# Substitutions in a minibinder designed against bacterial ribonuclease HII

The starting design is an 86-residue minibinder that lies against bacterial ribonuclease HII through two helices and the loop between them. None of the binders described here has been made or assayed, and all structures and effects on binding are computed.

Target sequence: MVMKPNFNEEKKLWKQGIECVVGLDEAGRGPLAGPVVAGAVVVNSKFKNQNAKLQFKIQNLKIDDSKKLTEKQREECYESLTNHKDITFGVGVVSEKVIDKINILEATKLAMARALKNLSAASPIGLRPRDFLLLDGNFKVKSKIPQKSIIKGDAKVFSIAAASIIAKVTRDRLMQKMHTKYPHYGFNKHKGYGTALHIKNLEQFGACKIHRKTFRGTKQN

Starting binder sequence: RLDDDDDDDDDDDDDEEEEEEEEATERLQNRLDAAFERIAKKYARRADKNGKLSRKDRQEMQDEMFEEIAKSDEEIIKNHDRKQRR

Backbone model:
């Protein structure tokens, strides 16, 4: 698929009378250090009225798979999304310490639950069982809200792609802060991923407090 | 534990422990929800006419929310460690 994310999944659900369609995605399952972060995004249901002017404005946001955007482009998208009057979002964060206790899959699900709670606190009516969740990937969260997992959803579905950007930028900013506390590893550049630079610095300085102790790359044989 | 007279008494400790863990988890979730709602209301007064915060105010709000998450994480870790020691 070479097409950019679109509103096809959201439009199907809006036509069924579902007003609140939440896109969910995470960032940071693979890194050797730092938290996993989830984003949750809802586009205002007024969009279902097919207002061409509104659709044009939202589609002019350069929303794409967060992996295909540069860091500068992701920051610009983040500012556009978080300042847009028709977009509501939530963020969930789960620390490396909890990841080590409950594993990365359960920590990712917890991050998504926290993002939903954060989103719900920002909404006047909250989330209801007749709303709907669109998740990136092939797993589900524990919720009474109906949900659908979409493989490569961040490349296909606008709300999931937006959630991906919010998760990624939030996590990158947290890792930049960690770089000031632990400057020897390169967290401002690799964001905790197992790059050659990160592995070299692990060999030289050992793991620090925010390294995920249960991950194979941090154990340094 | 309400079902102490069940035929499977050996499972009563496990069921009671699971119910206590679920209640503790629910309490933590409820506290985090309340904290998020309080923080969101605090910062709503700084929002523009569209309900949006400046970049600085949004970062401050996120930092406060991250502090509350950190407290919740500490409790999750403590609860997990207690379960491990049994």
């Amino acid at each position: 698929m070479v097409m950019k994310p679109n509103f096809n999944e959201e439009k199907k659900l809006w036509k069924q009378g579902i007003e609140c369609v939440v896109g969910l995605d995470e960032a940071g399952r693979g890194p050797l250090a730092g938290p996993v972060v989830a984003g949750a995004v809802v586009v205002n249901s007024k969009f279902k009225n097919q207002n061409a002017k509104l659709q044009f404005k939202i589609q002019n946001l350069k929303i794409d798979d967060s992996k295909k955007l540069t860091e500068k482009q992701r920051e610009e998208c983040y500012e556009s999304l978080t300042n847009h009057k028709d977009i509501t979002f939530g963020v969930g964060v789960v620390s490396e310490k909890v990841i080590d206790k409950i594993n990365i899959l359960e920590a990712t699900k917890l991050a998504m639950a926290r993002a939903l709670k954060n989103l719900s606190a920002a909404s006047p009516i909250g989330l209801r069982p007749r709303d709907f969740l669109l998740l990136d990937g092939n797993f589900k969260v524990k919720s009474k809200i109906p949900q659908k997992s979409i493989i490569k959803g961040d490349a296909k579905v606008f709300s999931i792609a937006a959630a991906s950007i919010i998760a990624k930028v939030t996590r990158d900013r947290l890792m930049q802060k960690m770089h000031t506390k632990y400057p020897h590893y390169g967290f401002n550049k690799h964001k905790g991923y197992g790059t050659a630079l990160h592995i070299k610095n692990l060999e030289q300085f050992g793991a620090c407090k925010i390294h995920r102790k249960t991950f194979r790359g941090t154990k340094q044989n | 534990r309400l079902d102490d007279d069940d035929d499977d008494d050996d499972d009563d400790d496990d069921d009671e422990e699971e119910e206590e863990e679920e209640e503790a988890t629910e309490r933590l979730q409820n506290r985090l929800d309340a904290a998020f709602e309080r923080i969101a209301k605090k910062y709503a007064r700084r929002a523009d006419k569209n309900g949006k915060l400046s970049r600085k105010d949004r970062q401050e709000m996120q930092d406060e929310m991250f502090e509350e998450i950190a407290k919740s994480d500490e409790e999750i870790i403590k609860n997990h460690d207690r379960k491990q020691r049994r």

On the binder's first helix, Leu32, Asp33 and Phe36 meet target Arg114, Lys117 and Asn118, respectively. Loop residue Lys52 hydrogen-bonds to the target backbone at His84 and Ile87. The second helix runs from Arg55 and Arg58, near target Glu79 and Thr82, through Phe66 and Ile69 over target Val93, to Asp73, Ile77 and Asp81 along target Ser95 to Lys101. Each mutant is compared with the template, the best design up to that point.

1. The mutant combining K52M and Q59N has lower predicted affinity than the starting template. Methionine lacks the amine with which binder Lys52 can bond to the target backbone at His84 and Ile87, while Gln59 only grazes target Arg173 and Lys177. The mutant cannot be placed reliably, and the effects of the two substitutions cannot be separated.

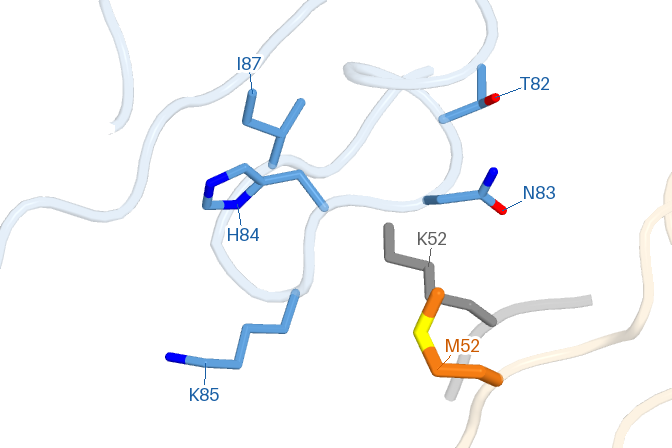
K52M beside target Asn83, His84, Lys85 and Ile87, with the old side chain in gray, the new one in orange and target residues in blue. Each close-up shows one of several predicted models, with close polar atoms joined by dashes; the discussion ignores those that don't recur across predictions.

2. K52R alone is disfavored by the calculation, and its binding mode is uncertain. Arginine preserves the positive charge in the binder loop, so charge alone does not reproduce the lysine. The larger guanidinium group may fit poorly against the target backbone at His84 and Ile87.

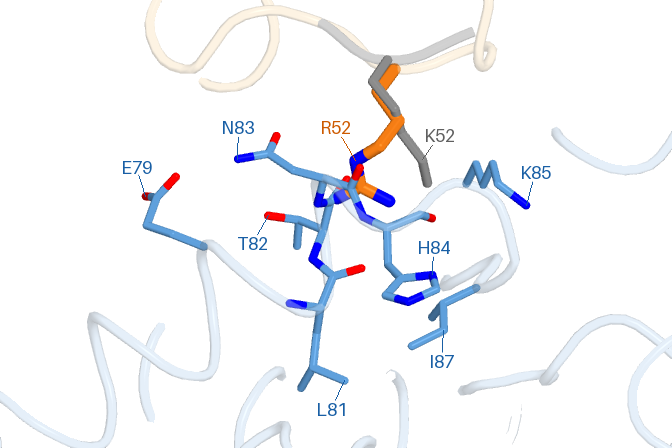
K52R laid onto the earlier design's pose, near target His84, Lys85 and Ile87.

3. With Q59R and I77T, the modelled interaction gets weaker, and no dependable pose emerges. Threonine offers less nonpolar surface than binder Ile77, which rests on target Lys97, Val98 and Lys101. Arginine at 59 would bring a positive charge toward target Arg173 and Lys177. Either could be responsible.

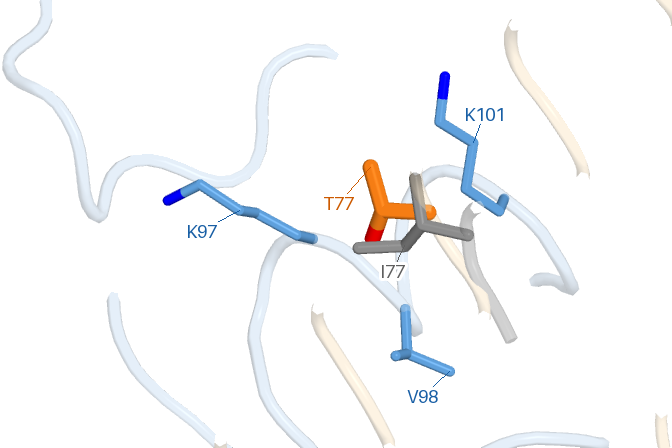
I77T with target Lys97, Val98 and Lys101.

4. S72T is predicted to strengthen binding and becomes the template. Both serine and threonine at this second-helix position make only marginal contact with target Arg114, so the gain has no evident local explanation. Elsewhere, binder Gln29 now meets target Leu110 and hydrogen-bonds to Arg114, and binder Arg58 adds a hydrogen bond to target Thr82. Binder His80 loses its bond to the backbone of target Lys101.

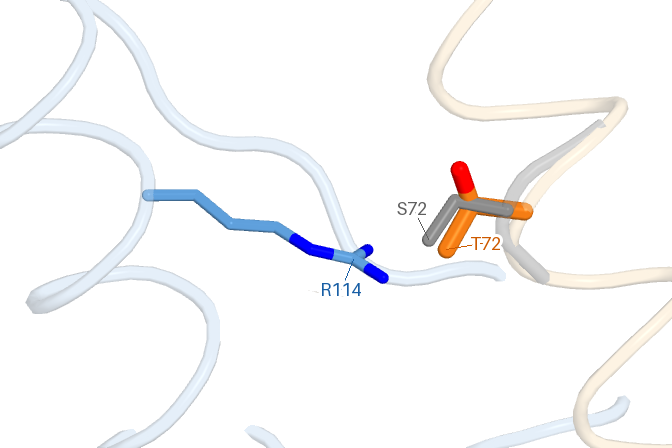
S72T next to target Arg114.

5. For R58N, predicted affinity is much lower. In the template, binder Arg58 forms a salt bridge with target Glu79, hydrogen-bonds to Thr82 and Asn83, and lies against Thr82 and Phe89. The mutant has no well-defined placement, probably because a short, neutral asparagine supplies neither the reach nor the charge for these contacts.

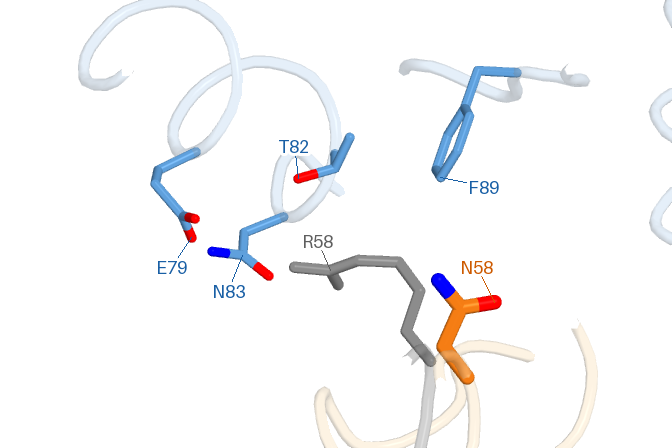
R58N among target Glu79, Thr82, Asn83 and Phe89.

6. I69Q is computed to be highly favorable and is carried forward with S72T. Binder Ile69 simply rests on target Val93, whereas glutamine hydrogen-bonds to that residue's backbone and lies against target Arg114. The amide appears to satisfy a strand backbone group that a hydrocarbon side chain cannot. The gain comes despite lost contacts elsewhere, including salt bridges from binder Asp33 and Asp63 to target Lys117 and Lys177, respectively.

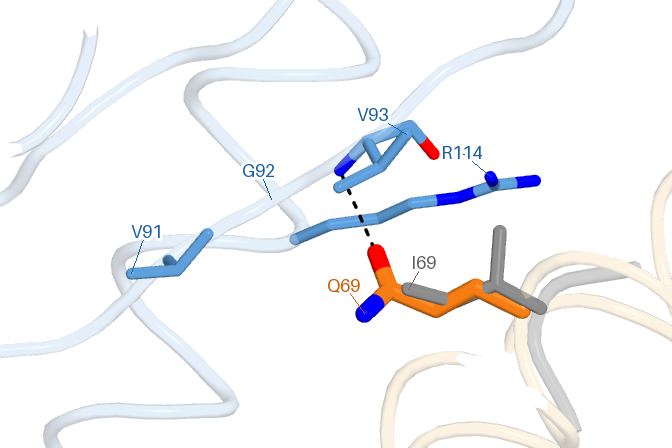
I69Q with target Val91, Gly92, Val93 and Arg114.

7. Together, L32A and N50K are predicted to weaken binding greatly, and the model does not settle on a pose. Alanine removes most of the side chain that binder Leu32 sets against target Arg114. Loop residue Asn50 has no persistent target contact in this template. Lost packing is a plausible cause, although the added lysine may also contribute.

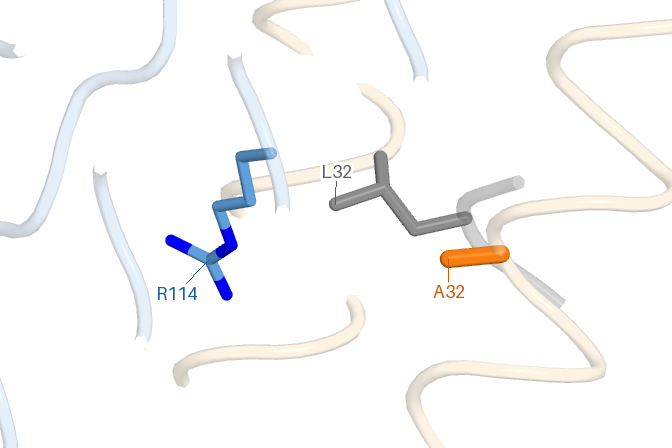
L32A opposite target Arg114.

8. D73P is strongly disfavored by the calculation. Binder Asp73 hydrogen-bonds to both the backbone and side chain of target Ser95, contacts Val98 and forms a salt bridge with Arg114. Proline cannot supply these polar bonds and may also distort the second helix. The mutant's position on the target is unresolved.

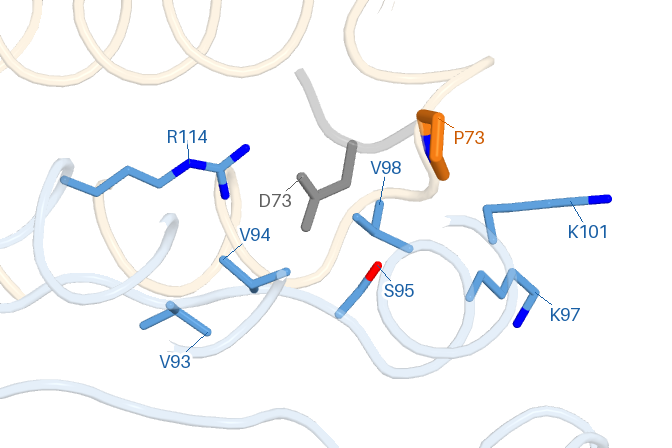
D73P laid onto the earlier design's pose, near target Ser95, Val98 and Arg114.

9. Predicted affinity is lower when R58Q is paired with F66W. Binder Gln58 still touches target Phe89 but loses arginine's hydrogen bonds to Thr82 and Asn83. Binder Trp66 retains the phenylalanine's contacts with target Val93 and Leu174 and extends to Met178. Given mutant 5, the change at 58 is the likelier cause, though it is not isolated here.

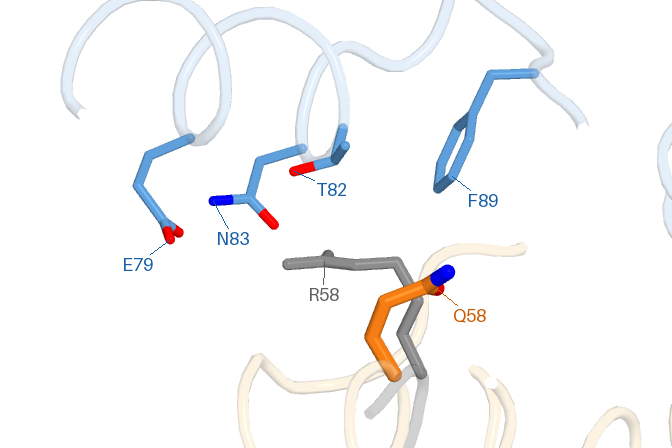
R58Q with target Glu79, Thr82, Asn83 and Phe89.

10. The modelled interaction gets much weaker with D73M, which yields no trustworthy pose. Methionine suits a helix but, like proline, cannot replace the bonds from binder Asp73 to target Ser95 and Arg114. The two mutants together suggest that losing the carboxylate is costly even without a helix-breaking residue.

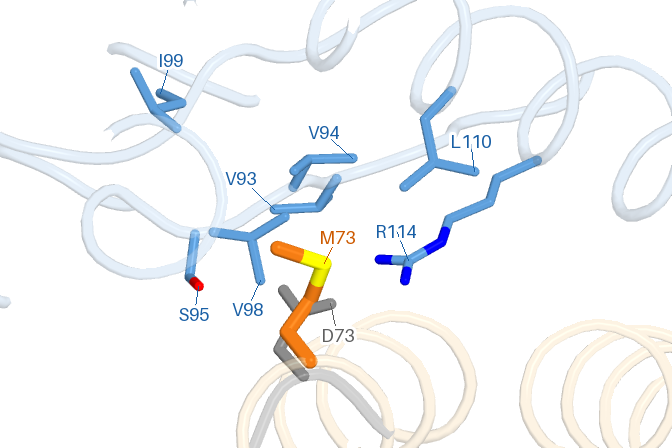
D73M laid onto the earlier design's pose, near target Ser95, Val98, Leu110 and Arg114.

11. I77M leaves predicted affinity essentially unchanged, and the template retains isoleucine. Methionine covers the same target residues, Lys97, Val98 and Lys101. This patch appears to accept either sizeable nonpolar side chain, presumably against the valine and the hydrocarbon portions of the lysines.

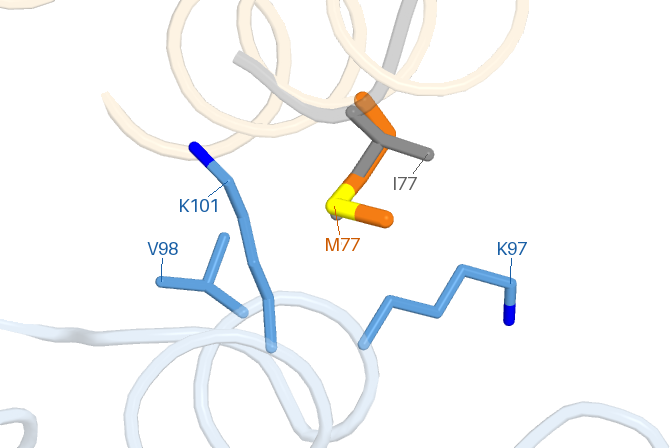
I77M against target Lys97, Val98 and Lys101.

12. The combination of K52G and F66S is computed to be about neutral and is not adopted. Neither new residue holds a target contact, so the binder gives up Lys52's backbone hydrogen bonds and Phe66's packing on target Val93 and Leu174. Binder Gln69 leaves target Arg114, meets Gly92 and gains a hydrogen bond to the backbone of Val91, which may compensate. Lys52 is therefore dispensable in this setting, and the earlier losses at 52 may reflect poorly fitting replacements.

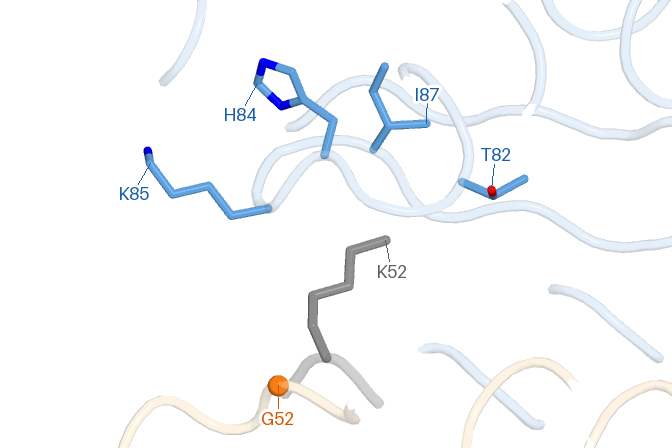
K52G near target Thr82, His84, Lys85 and Ile87.

13. F36K is predicted to weaken binding. Binder Phe36 lies against target Lys117 and Asn118, whereas the lysine finds no lasting partner, possibly because it brings like charge toward Lys117. The binder shifts, and its Gln29 and Leu32 lose their hold on target Arg114. New second-helix contacts with target Lys97, Arg173 and Lys177 evidently do not make up the difference.

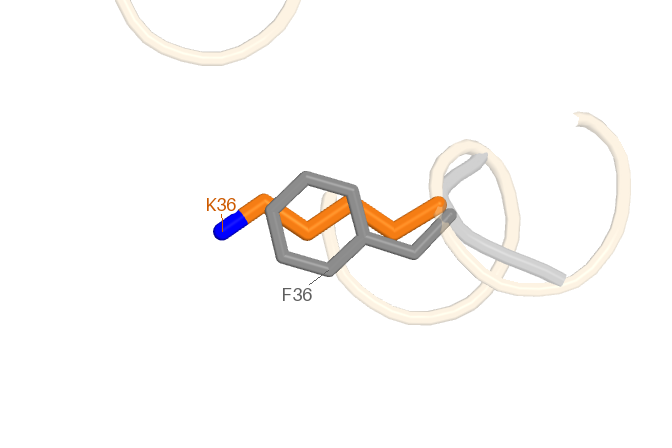
F36K with the old binder laid onto the new pose, where no target residue is close enough to be drawn.

14. The calculation heavily disfavors L32Y. Tyrosine still contacts target Arg114, but binder Gln29 loses target Leu110 and Arg114, and binder Ala40 loses target Ala121. The bulkier ring may keep the first helix from seating closely, even though binder Asp33 regains its salt bridge with target Lys117.

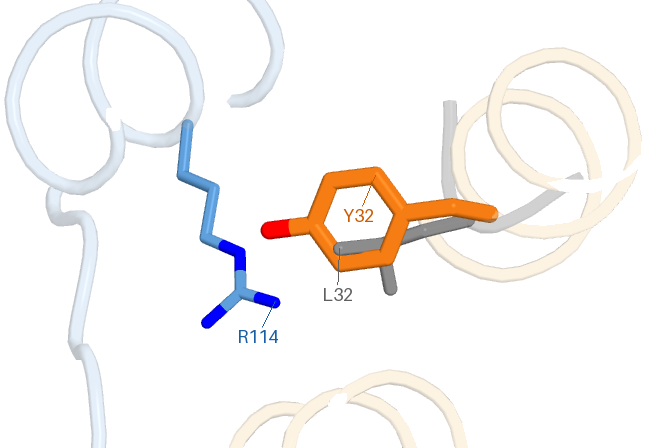
L32Y against target Arg114.

15. With D9G and Q62M, predicted affinity is higher, and both substitutions are kept. Binder position 9 has no steady contact before or after. Binder Met62 lies on target Phe89, as glutamine did, and its nonpolar side chain may suit the ring better. Binder Asn50 also regains contact with target Lys85. The gain cannot be assigned to either substitution alone.

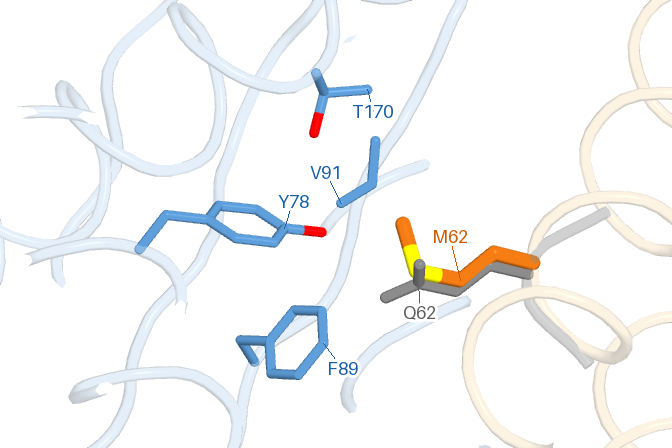
Q62M with target Tyr78, Phe89, Val91 and Thr170.

The best design overall carries D9G, Q62M, I69Q and S72T. Its interface is modelled with confidence, and its predicted affinity is much higher than that of the starting design.

Final binder sequence: RLDDDDDDGDDDDDDEEEEEEEEATERLQNRLDAAFERIAKKYARRADKNGKLSRKDRQEMMDEMFEEQAKTDEEIIKNHDRKQRR

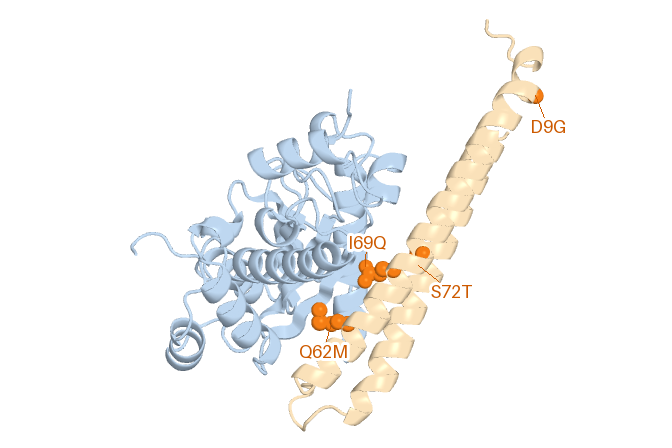
The final complex, with the target in pale blue, the binder in pale orange and side chains that differ from the start as orange spheres.

Against this target, the predictions favor specific polar side chains on the binder's second helix: a long, positive Arg58 for target Glu79, Thr82 and Asn83; a Gln69 amide for the strand backbone at target Val93; and an Asp73 carboxylate for target Ser95 and Arg114. On the first helix, they favor medium-sized, nonpolar Leu32 against target Arg114 and aromatic Phe36 against target Lys117 and Asn118. Isoleucine or methionine serves at binder position 77. Threonine is preferred to serine at 72 for unclear reasons, while support for Met62 comes only from a double substitution. Binder Lys52 and Phe66 contact the target but can give way together to small residues at little predicted cost. The calculations argue against shorter, neutral residues at 58, loss of the carboxylate at 73, tyrosine at 32, lysine at 36 and arginine at 52.